Student: The target is nuclear receptor 2C2-associated protein from Meliponini: MFDNCPETCWNSDAGTPQWVIINFEQECEVRSFEIEFQGGFVGKNCHLEIGNKETKFHESFYPEDKNALQVFNVKNPKKAKTFKFIFNKSTDFYGRIIIYKLSLYS

The starting nanobody, numbered sequentially along its chain, is: EVQLVESGGGLVQAGGSLRLSCAASGSSISNYHAGWYRQAPGKQRVVVASISIGGIPIYSNSVKGRFTISRDNAKNTVYLQMNSLKPEDTAVYYCWLIDRSSNEYWGQGTQVTVSS

Predicted structure:
Amino acid sequence: MFDNCPETCWNSDAGTPQWVIINFEQECEVRSFEIEFQGGFVGKNCHLEIGNKETKFHESFYPEDKNALQVFNVKNPKKAKTFKFIFNKSTDFYGRIIIYKLSLYS
Amino acid sequence: EVQLVESGGGLVQAGGSLRLSCAASGSSISNYHAGWYRQAPGKQRVVVASISIGGIPIYSNSVKGRFTISRDNAKNTVYLQMNSLKPEDTAVYYCWLIDRSSNEYWGQGTQVTVSS
């Protein structure tokens, strides 16, 4: 139990953020999305970036650590071509994230 | 029993490219999430990239834009295309597979050395 132990505290390497980008040919207004993780390998401290460098919006989401398809609603939908899912941490000690399904709905 | 053999490692100058291959035998990779880890000298083994059964790639921030993971289920092989290599990319690179039951398989690793 040593999240912040000085002698063994090398979390910066194990906690490198991971991400998935979804790009559409046309602008889309995503209103919800589904993610199926493998339990034990679930994203933590997650957020969705909507848009590109000129206009970006961020929304946090909080997956449960389970083997189920989980549905998340977008609080402030925006039209965009690019949707980036960012997982700052994982429930896995080694930072693994396993996604079996990722679906976006308008 | 799945066996994994990595190849494509070696010595390359900074700015160069390498393509790693992970050939699987004993089972089809179509039932596995696949990925690459690396372990630099004196550091923990950390994830580089992974790719889902359905082909969804996931990248570590440290390699985005430079590395591309892919899978070819027909050839039973997972690839890592590494471009714009930097000395900090020097590590042993390990291929891995994992199924829904958390059964894991690891390769023995291939050395990548990037000289300045």

Tutor: Every structure and binding outcome here is a computer prediction, not a measurement.

Student: Take I53H/I58L/D99T. In CDR2, Ile53 rests on target Tyr100 and Ile58 on target Val20, Ile97 and Ile99. In CDR3, Asp99's backbone hydrogen-bonds to target Gln38. Is predicted binding stronger or weaker?

Tutor: Weaker, with no reliable pose. Disturbing two hydrophobic contacts may be costly, but the three mutations can't be separated.

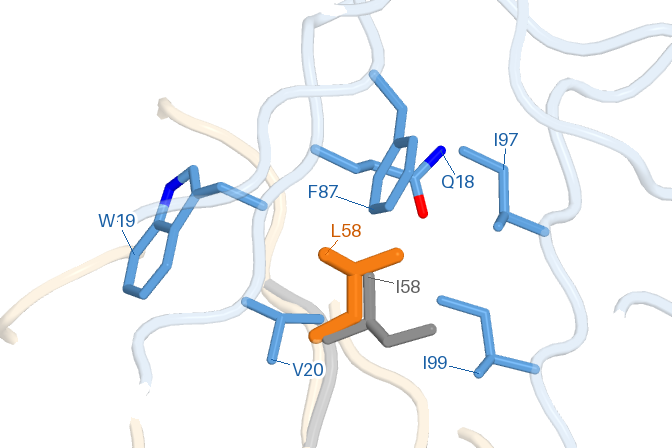
I58L laid onto the earlier pose near target Val20, Ile97 and Ile99, with the old side chain gray, the new orange and target residues blue. Throughout, dashed lines are the polar contacts of just the one model drawn; only those that persist from model to model count as bonds in the text.

Student: Suppose we swap in A34S/S102G. CDR1's Ala34 has no steady target contact, while CDR3's Ser102 hydrogen-bonds to target Gln38. Is that a predicted upgrade?

Tutor: No, a large downgrade, and the placement is uncertain. Glycine lacks serine's hydroxyl and may loosen the loop, though Ser34 could also contribute.

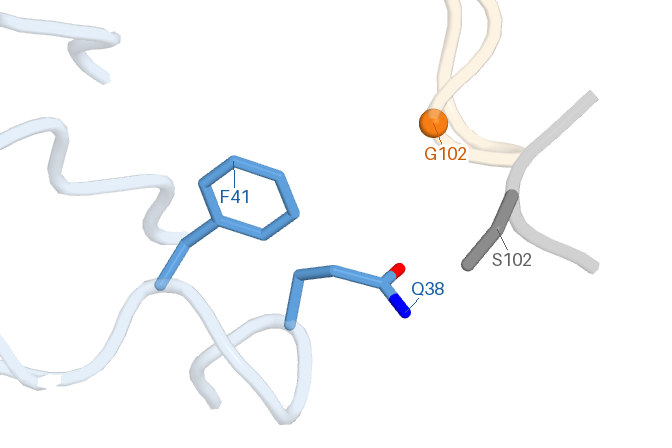
S102G near target Gln38 and Phe41.

Student: Next is H33F/P57L/Y59S. CDR1's His33 sits against target Ile98. In CDR2, Pro57 grazes target Trp19 and Val20, and Tyr59 lies against Trp19, sharing a backbone hydrogen bond. The predicted consequence?

Tutor: Improvement. This becomes the current lead. Phe33 reaches target Ile98, Ile99 and Tyr100, Leu57 stays peripheral, and Ser59 keeps both Trp19 interactions. In the framework, Arg45 gains target Tyr94, Asn61 gains Trp19, and Val47 gains Arg96 as Tyr37 loses it. Broader hydrophobic packing may help, but no mutation is isolated.

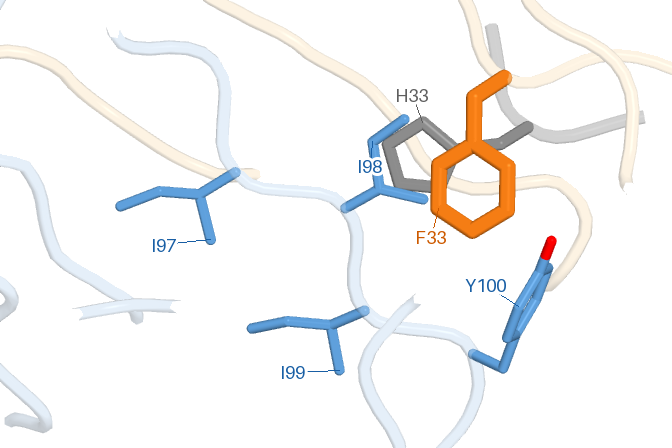
H33F beside target Ile98, Ile99 and Tyr100.

Student: How does L57R/D99G compare with the current lead in predicted affinity? Leu57 only skims target Trp19 and Val20, and Asp99's backbone bonds to target Gln38.

Tutor: It falls far short, without a dependable pose. Glycine could still make a backbone bond, so I suspect a floppier CDR3 or the new charge at 57.

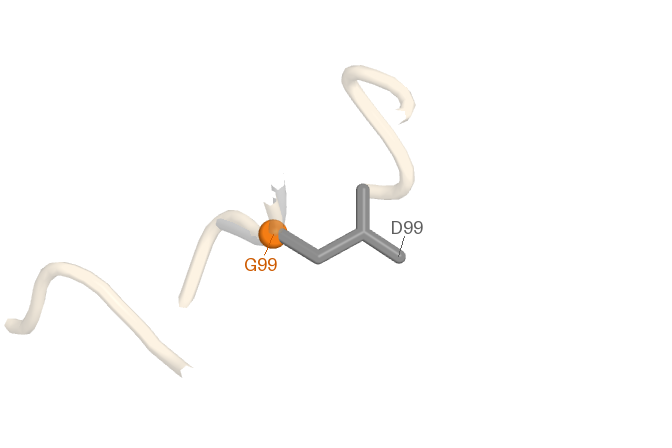
D99G laid onto the earlier pose, with no target residue close enough to draw.

Student: CDR3's Glu104 forms a salt bridge with target Arg96. What does E104L do to modelled binding?

Tutor: It becomes much weaker, and no clear pose emerges. Leucine cannot pair with arginine's positive charge, so this lone mutation suggests the bridge matters.

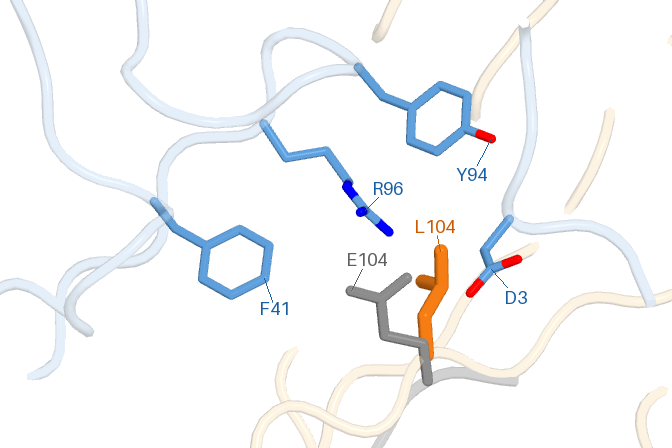
E104L laid onto the earlier pose near target Phe41, Tyr94 and Arg96.

Student: Now F33L/I98G. Phe33 covers target Ile98, Ile99 and Tyr100, while the binder's own Ile98, in CDR3, meets target Phe41, Arg96 and Ile98. Stronger or weaker in the prediction?

Tutor: Much weaker, with no trustworthy placement. Glycine removes a side chain from a hydrophobic patch and leucine reshapes the packing nearby, so either could be responsible.

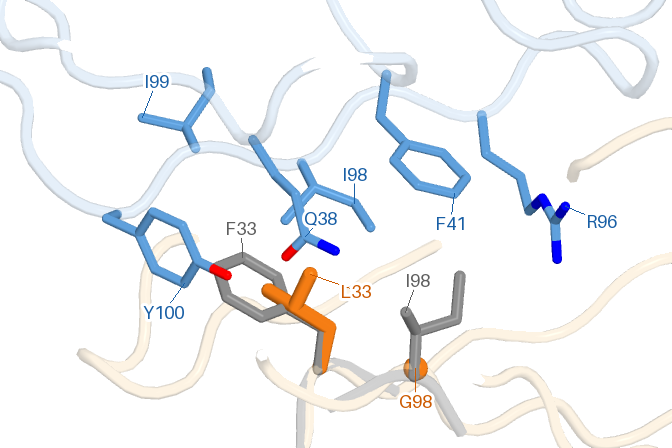
F33L/I98G laid onto the earlier pose near target Phe41, Arg96, Ile98 and Tyr100.

Student: Would F33I/E104Q be a predicted upgrade? It replaces that same phenylalanine and the glutamate paired with target Arg96.

Tutor: No, a steep downgrade, and the pose is unresolved. Glutamine has glutamate's shape without its charge, which fits a need for the salt bridge, but Ile33 may hurt too.

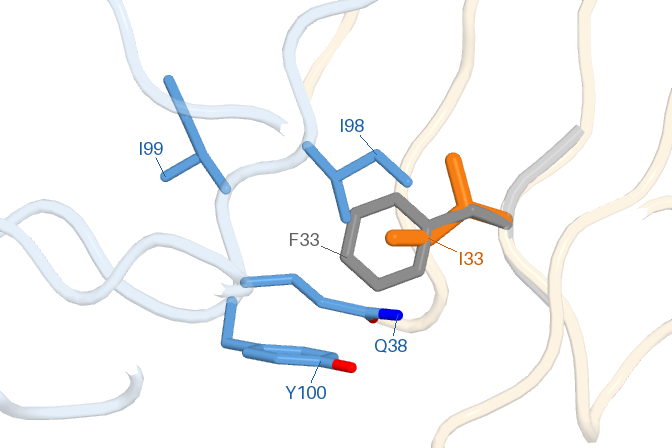
F33I laid onto the earlier pose near target Ile98, Ile99 and Tyr100.

Student: In I58G/S102R, the outgoing Ile58 touches target Ile97 and Ile99, and Ser102 bonds to target Gln38. A verdict on the predicted effect?

Tutor: Decline. It is large, and no pose is convincing. Glycine probably leaves a hydrophobic gap, while arginine may crowd the spot serine fills.

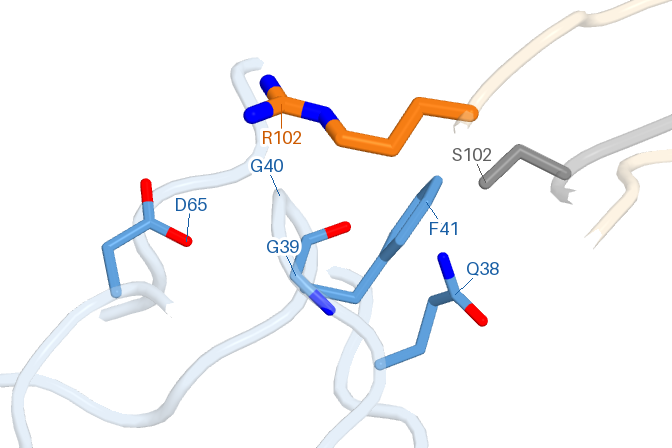
S102R near target Gln38, Gly39 and Phe41.

Student: How does L57Y/I98T/S102D compare in expected affinity? Leu57 brushes target Trp19 and Val20, binder Ile98 contacts target Phe41, Arg96 and Ile98, and Ser102 bonds to Gln38.

Tutor: It falls well below the current lead, with no settled pose. Threonine brings polarity to a greasy patch and aspartate replaces a neutral hydroxyl with a charge. Both are plausible causes, and Tyr57 can't be excluded.

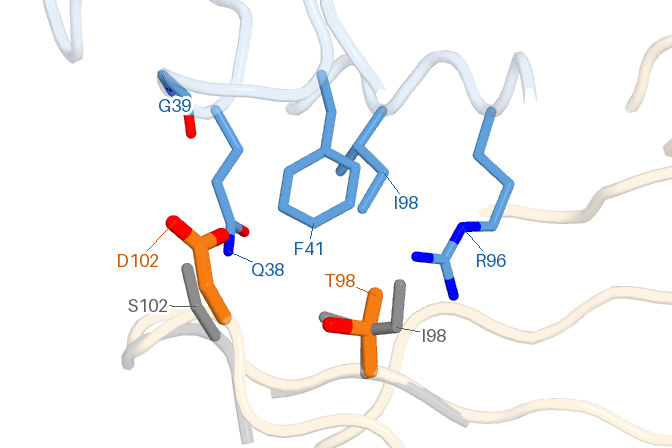
I98T/S102D laid onto the earlier pose near target Gln38, Phe41, Arg96 and Ile98.

Student: What does F33A/L57M do to predicted binding? Phe33 spans target Ile98 through Tyr100, and Leu57 hardly reaches Trp19 and Val20.

Tutor: Binding becomes stronger, making this the current lead. Ala33 touches only target Ile98, and Met57 remains marginal. However, binder Ser52 now hydrogen-bonds to target Ile99's backbone, Ile56 gains Ile99, and Ile58 gains Gln18. Removing the ring may let CDR2 settle closer, though methionine could share the credit.

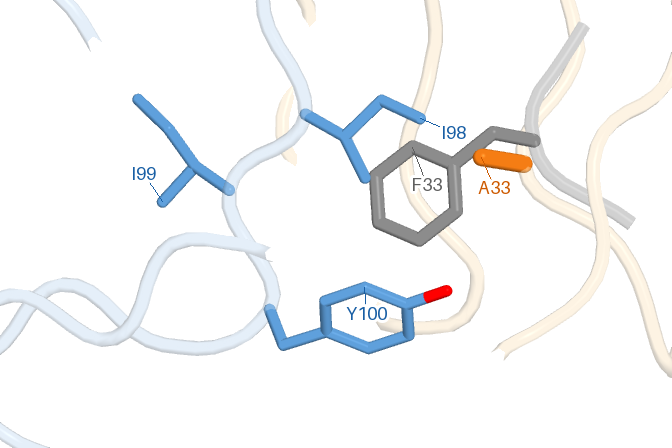
F33A beside target Ile98, Ile99 and Tyr100.

Student: Binder Ile98 still nestles against target Phe41, Arg96 and Ile98. With I98Y, is computed binding stronger or weaker?

Tutor: Neither; about equal, so the current lead stays. Tyrosine keeps target Phe41 and Ile98, trading Arg96 for Gln38, and binder Trp96 gains target Ile98. But binder Asp99 and Ser102 lose their Gln38 bonds, and Ile56 loses target Ile99. The gains and losses seem to cancel.

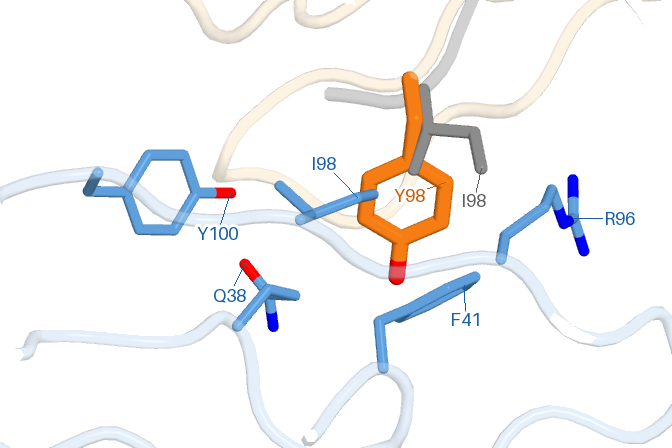
I98Y among target Gln38, Phe41, Arg96 and Ile98.

Student: Ile58 lies against target Gln18, Val20, Ile97 and Ile99. Would I58M be an upgrade, as modelled?

Tutor: No, a major downgrade. Methionine touches the same residues, so the contacts don't explain it. Perhaps isoleucine's stiffer, beta-branched shape fits better.

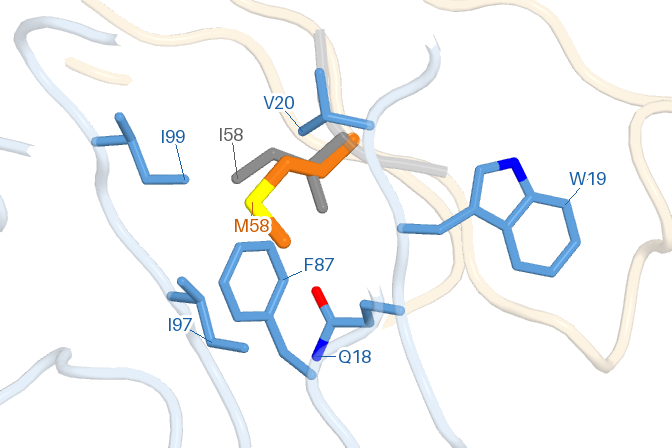
I58M among target Gln18, Val20, Ile97 and Ile99.

Student: Ala33 contacts just target Ile98. Can you sum up the prediction for A33L?

Tutor: Decline. The drop is severe and the placement unreliable. Size alone is a poor explanation, since phenylalanine was accommodated in an earlier lead. Branched leucine may fit badly where a methyl group or flat ring can sit.

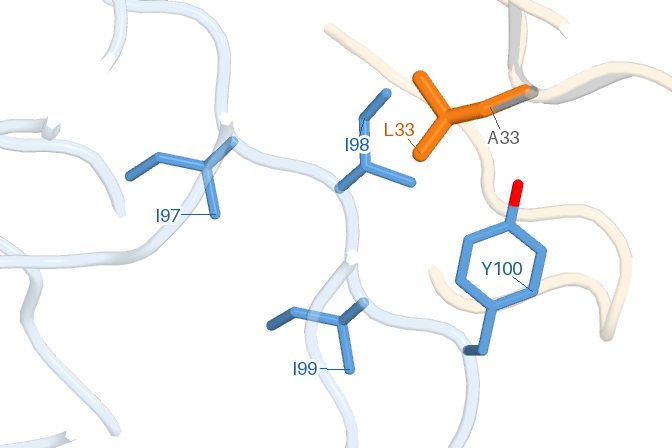
A33L laid onto the earlier pose near target Ile98, Ile99 and Tyr100.

Student: Ile53 leans on target Tyr100. How does I53P compare with the current lead in predicted affinity?

Tutor: It outperforms it and takes over. Proline keeps the Tyr100 contact, and binder Ser50 gains a hydrogen bond to target Ile97's backbone. Proline's ring suits an aromatic face and may stiffen CDR2 in a favorable shape.

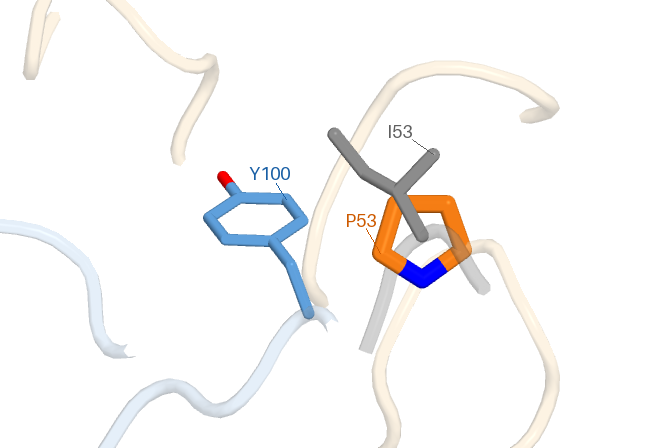
I53P beside target Tyr100.

Student: What follows from A33F/S50N/I58L in the prediction? Ala33 touches target Ile98, Ser50 bonds to Ile97's backbone, and Ile58 contacts Gln18, Val20, Ile97 and Ile99.

Tutor: Binding becomes far weaker, and the pose shifts. Phe33 regains target Ile99 and Tyr100, but Asn50 loses the hydrogen bond and Leu58 loses Ile99. Binder Trp96 gains target Ile98, while Arg45 and Val47 leave the target's Tyr94 to Arg96 loop. Together, the mutations may spoil the close fit.

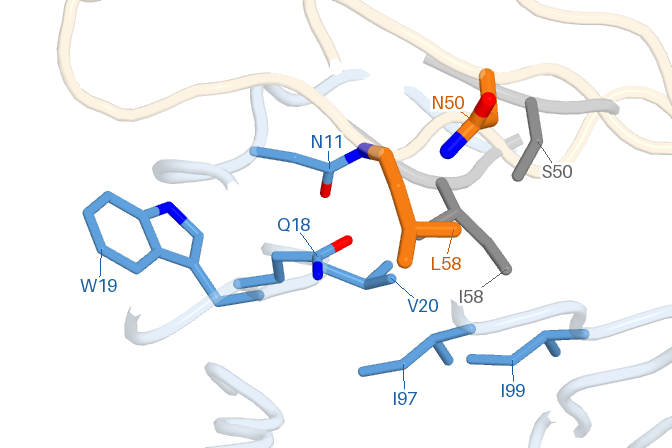
S50N/I58L near target Gln18, Val20, Ile97 and Ile99.

Student: Consider S59I/D99E. Ser59 rests on target Trp19 and shares a backbone bond with it, and Asp99's backbone bonds to target Gln38. Is predicted binding stronger or weaker?

Tutor: Weaker. Ile59 keeps the bond but not the packing, and Glu99 only grazes target Gln38 and Tyr100. Binder Ile56 and Ile58 lose target Val20, and Asn61 loses Trp19. Val47 gains a backbone bond with target Tyr94, and binder Lys64 reaches Trp19 but nears target Lys84, a like charge. The lost packing and possible repulsion may outweigh those gains.

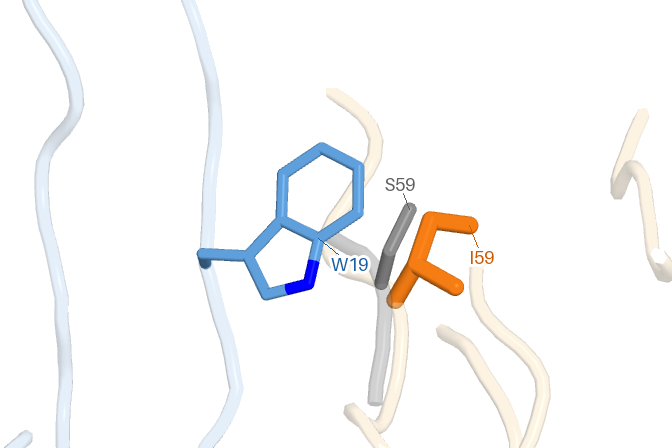
S59I beside target Trp19.

Student: Which design comes out best overall?

Tutor: The one carrying H33A/I53P/P57M/Y59S. It is predicted to bind far better than the start, with moderate confidence in its interface: EVQLVESGGGLVQAGGSLRLSCAASGSSISNYAAGWYRQAPGKQRVVVASISPGGIMISSNSVKGRFTISRDNAKNTVYLQMNSLKPEDTAVYYCWLIDRSSNEYWGQGTQVTVSS

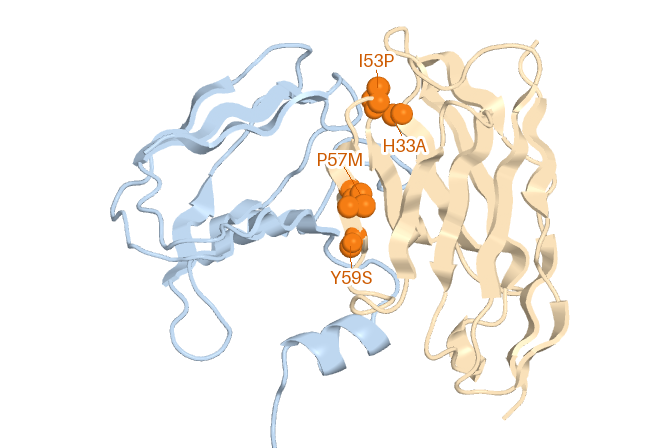
The final complex, with the target pale blue, the binder pale orange and side chains that differ from the start as orange spheres.

Student: So what does this target want from a binder?

Tutor: The predictions favor a CDR2 fitted closely against target Gln18 to Val20 and Ile97 to Leu102. On the binder, that means isoleucines at 56 and 58 for hydrophobic packing, proline at 53 against target Tyr100, and serines at 50 and 52 bonding to the target's backbone. The backbones of 59 and 61 pair with target Trp19 and Pro17. Alanine suits 33, while 57 is peripheral.

In CDR3, they favor isoleucine or tyrosine at 98 against target Phe41 and Ile98, and a negative charge at 104 for target Arg96. Asp99 and Ser102 bonding to target Gln38, and Arg100 pairing with target Glu36, are worth keeping, though none is tested alone.

The clearest things to avoid are leucine at 33 or 104 and methionine at 58, each predicted to be very costly by itself. Glycines in CDR3 also look risky, though that evidence comes only from combined mutations.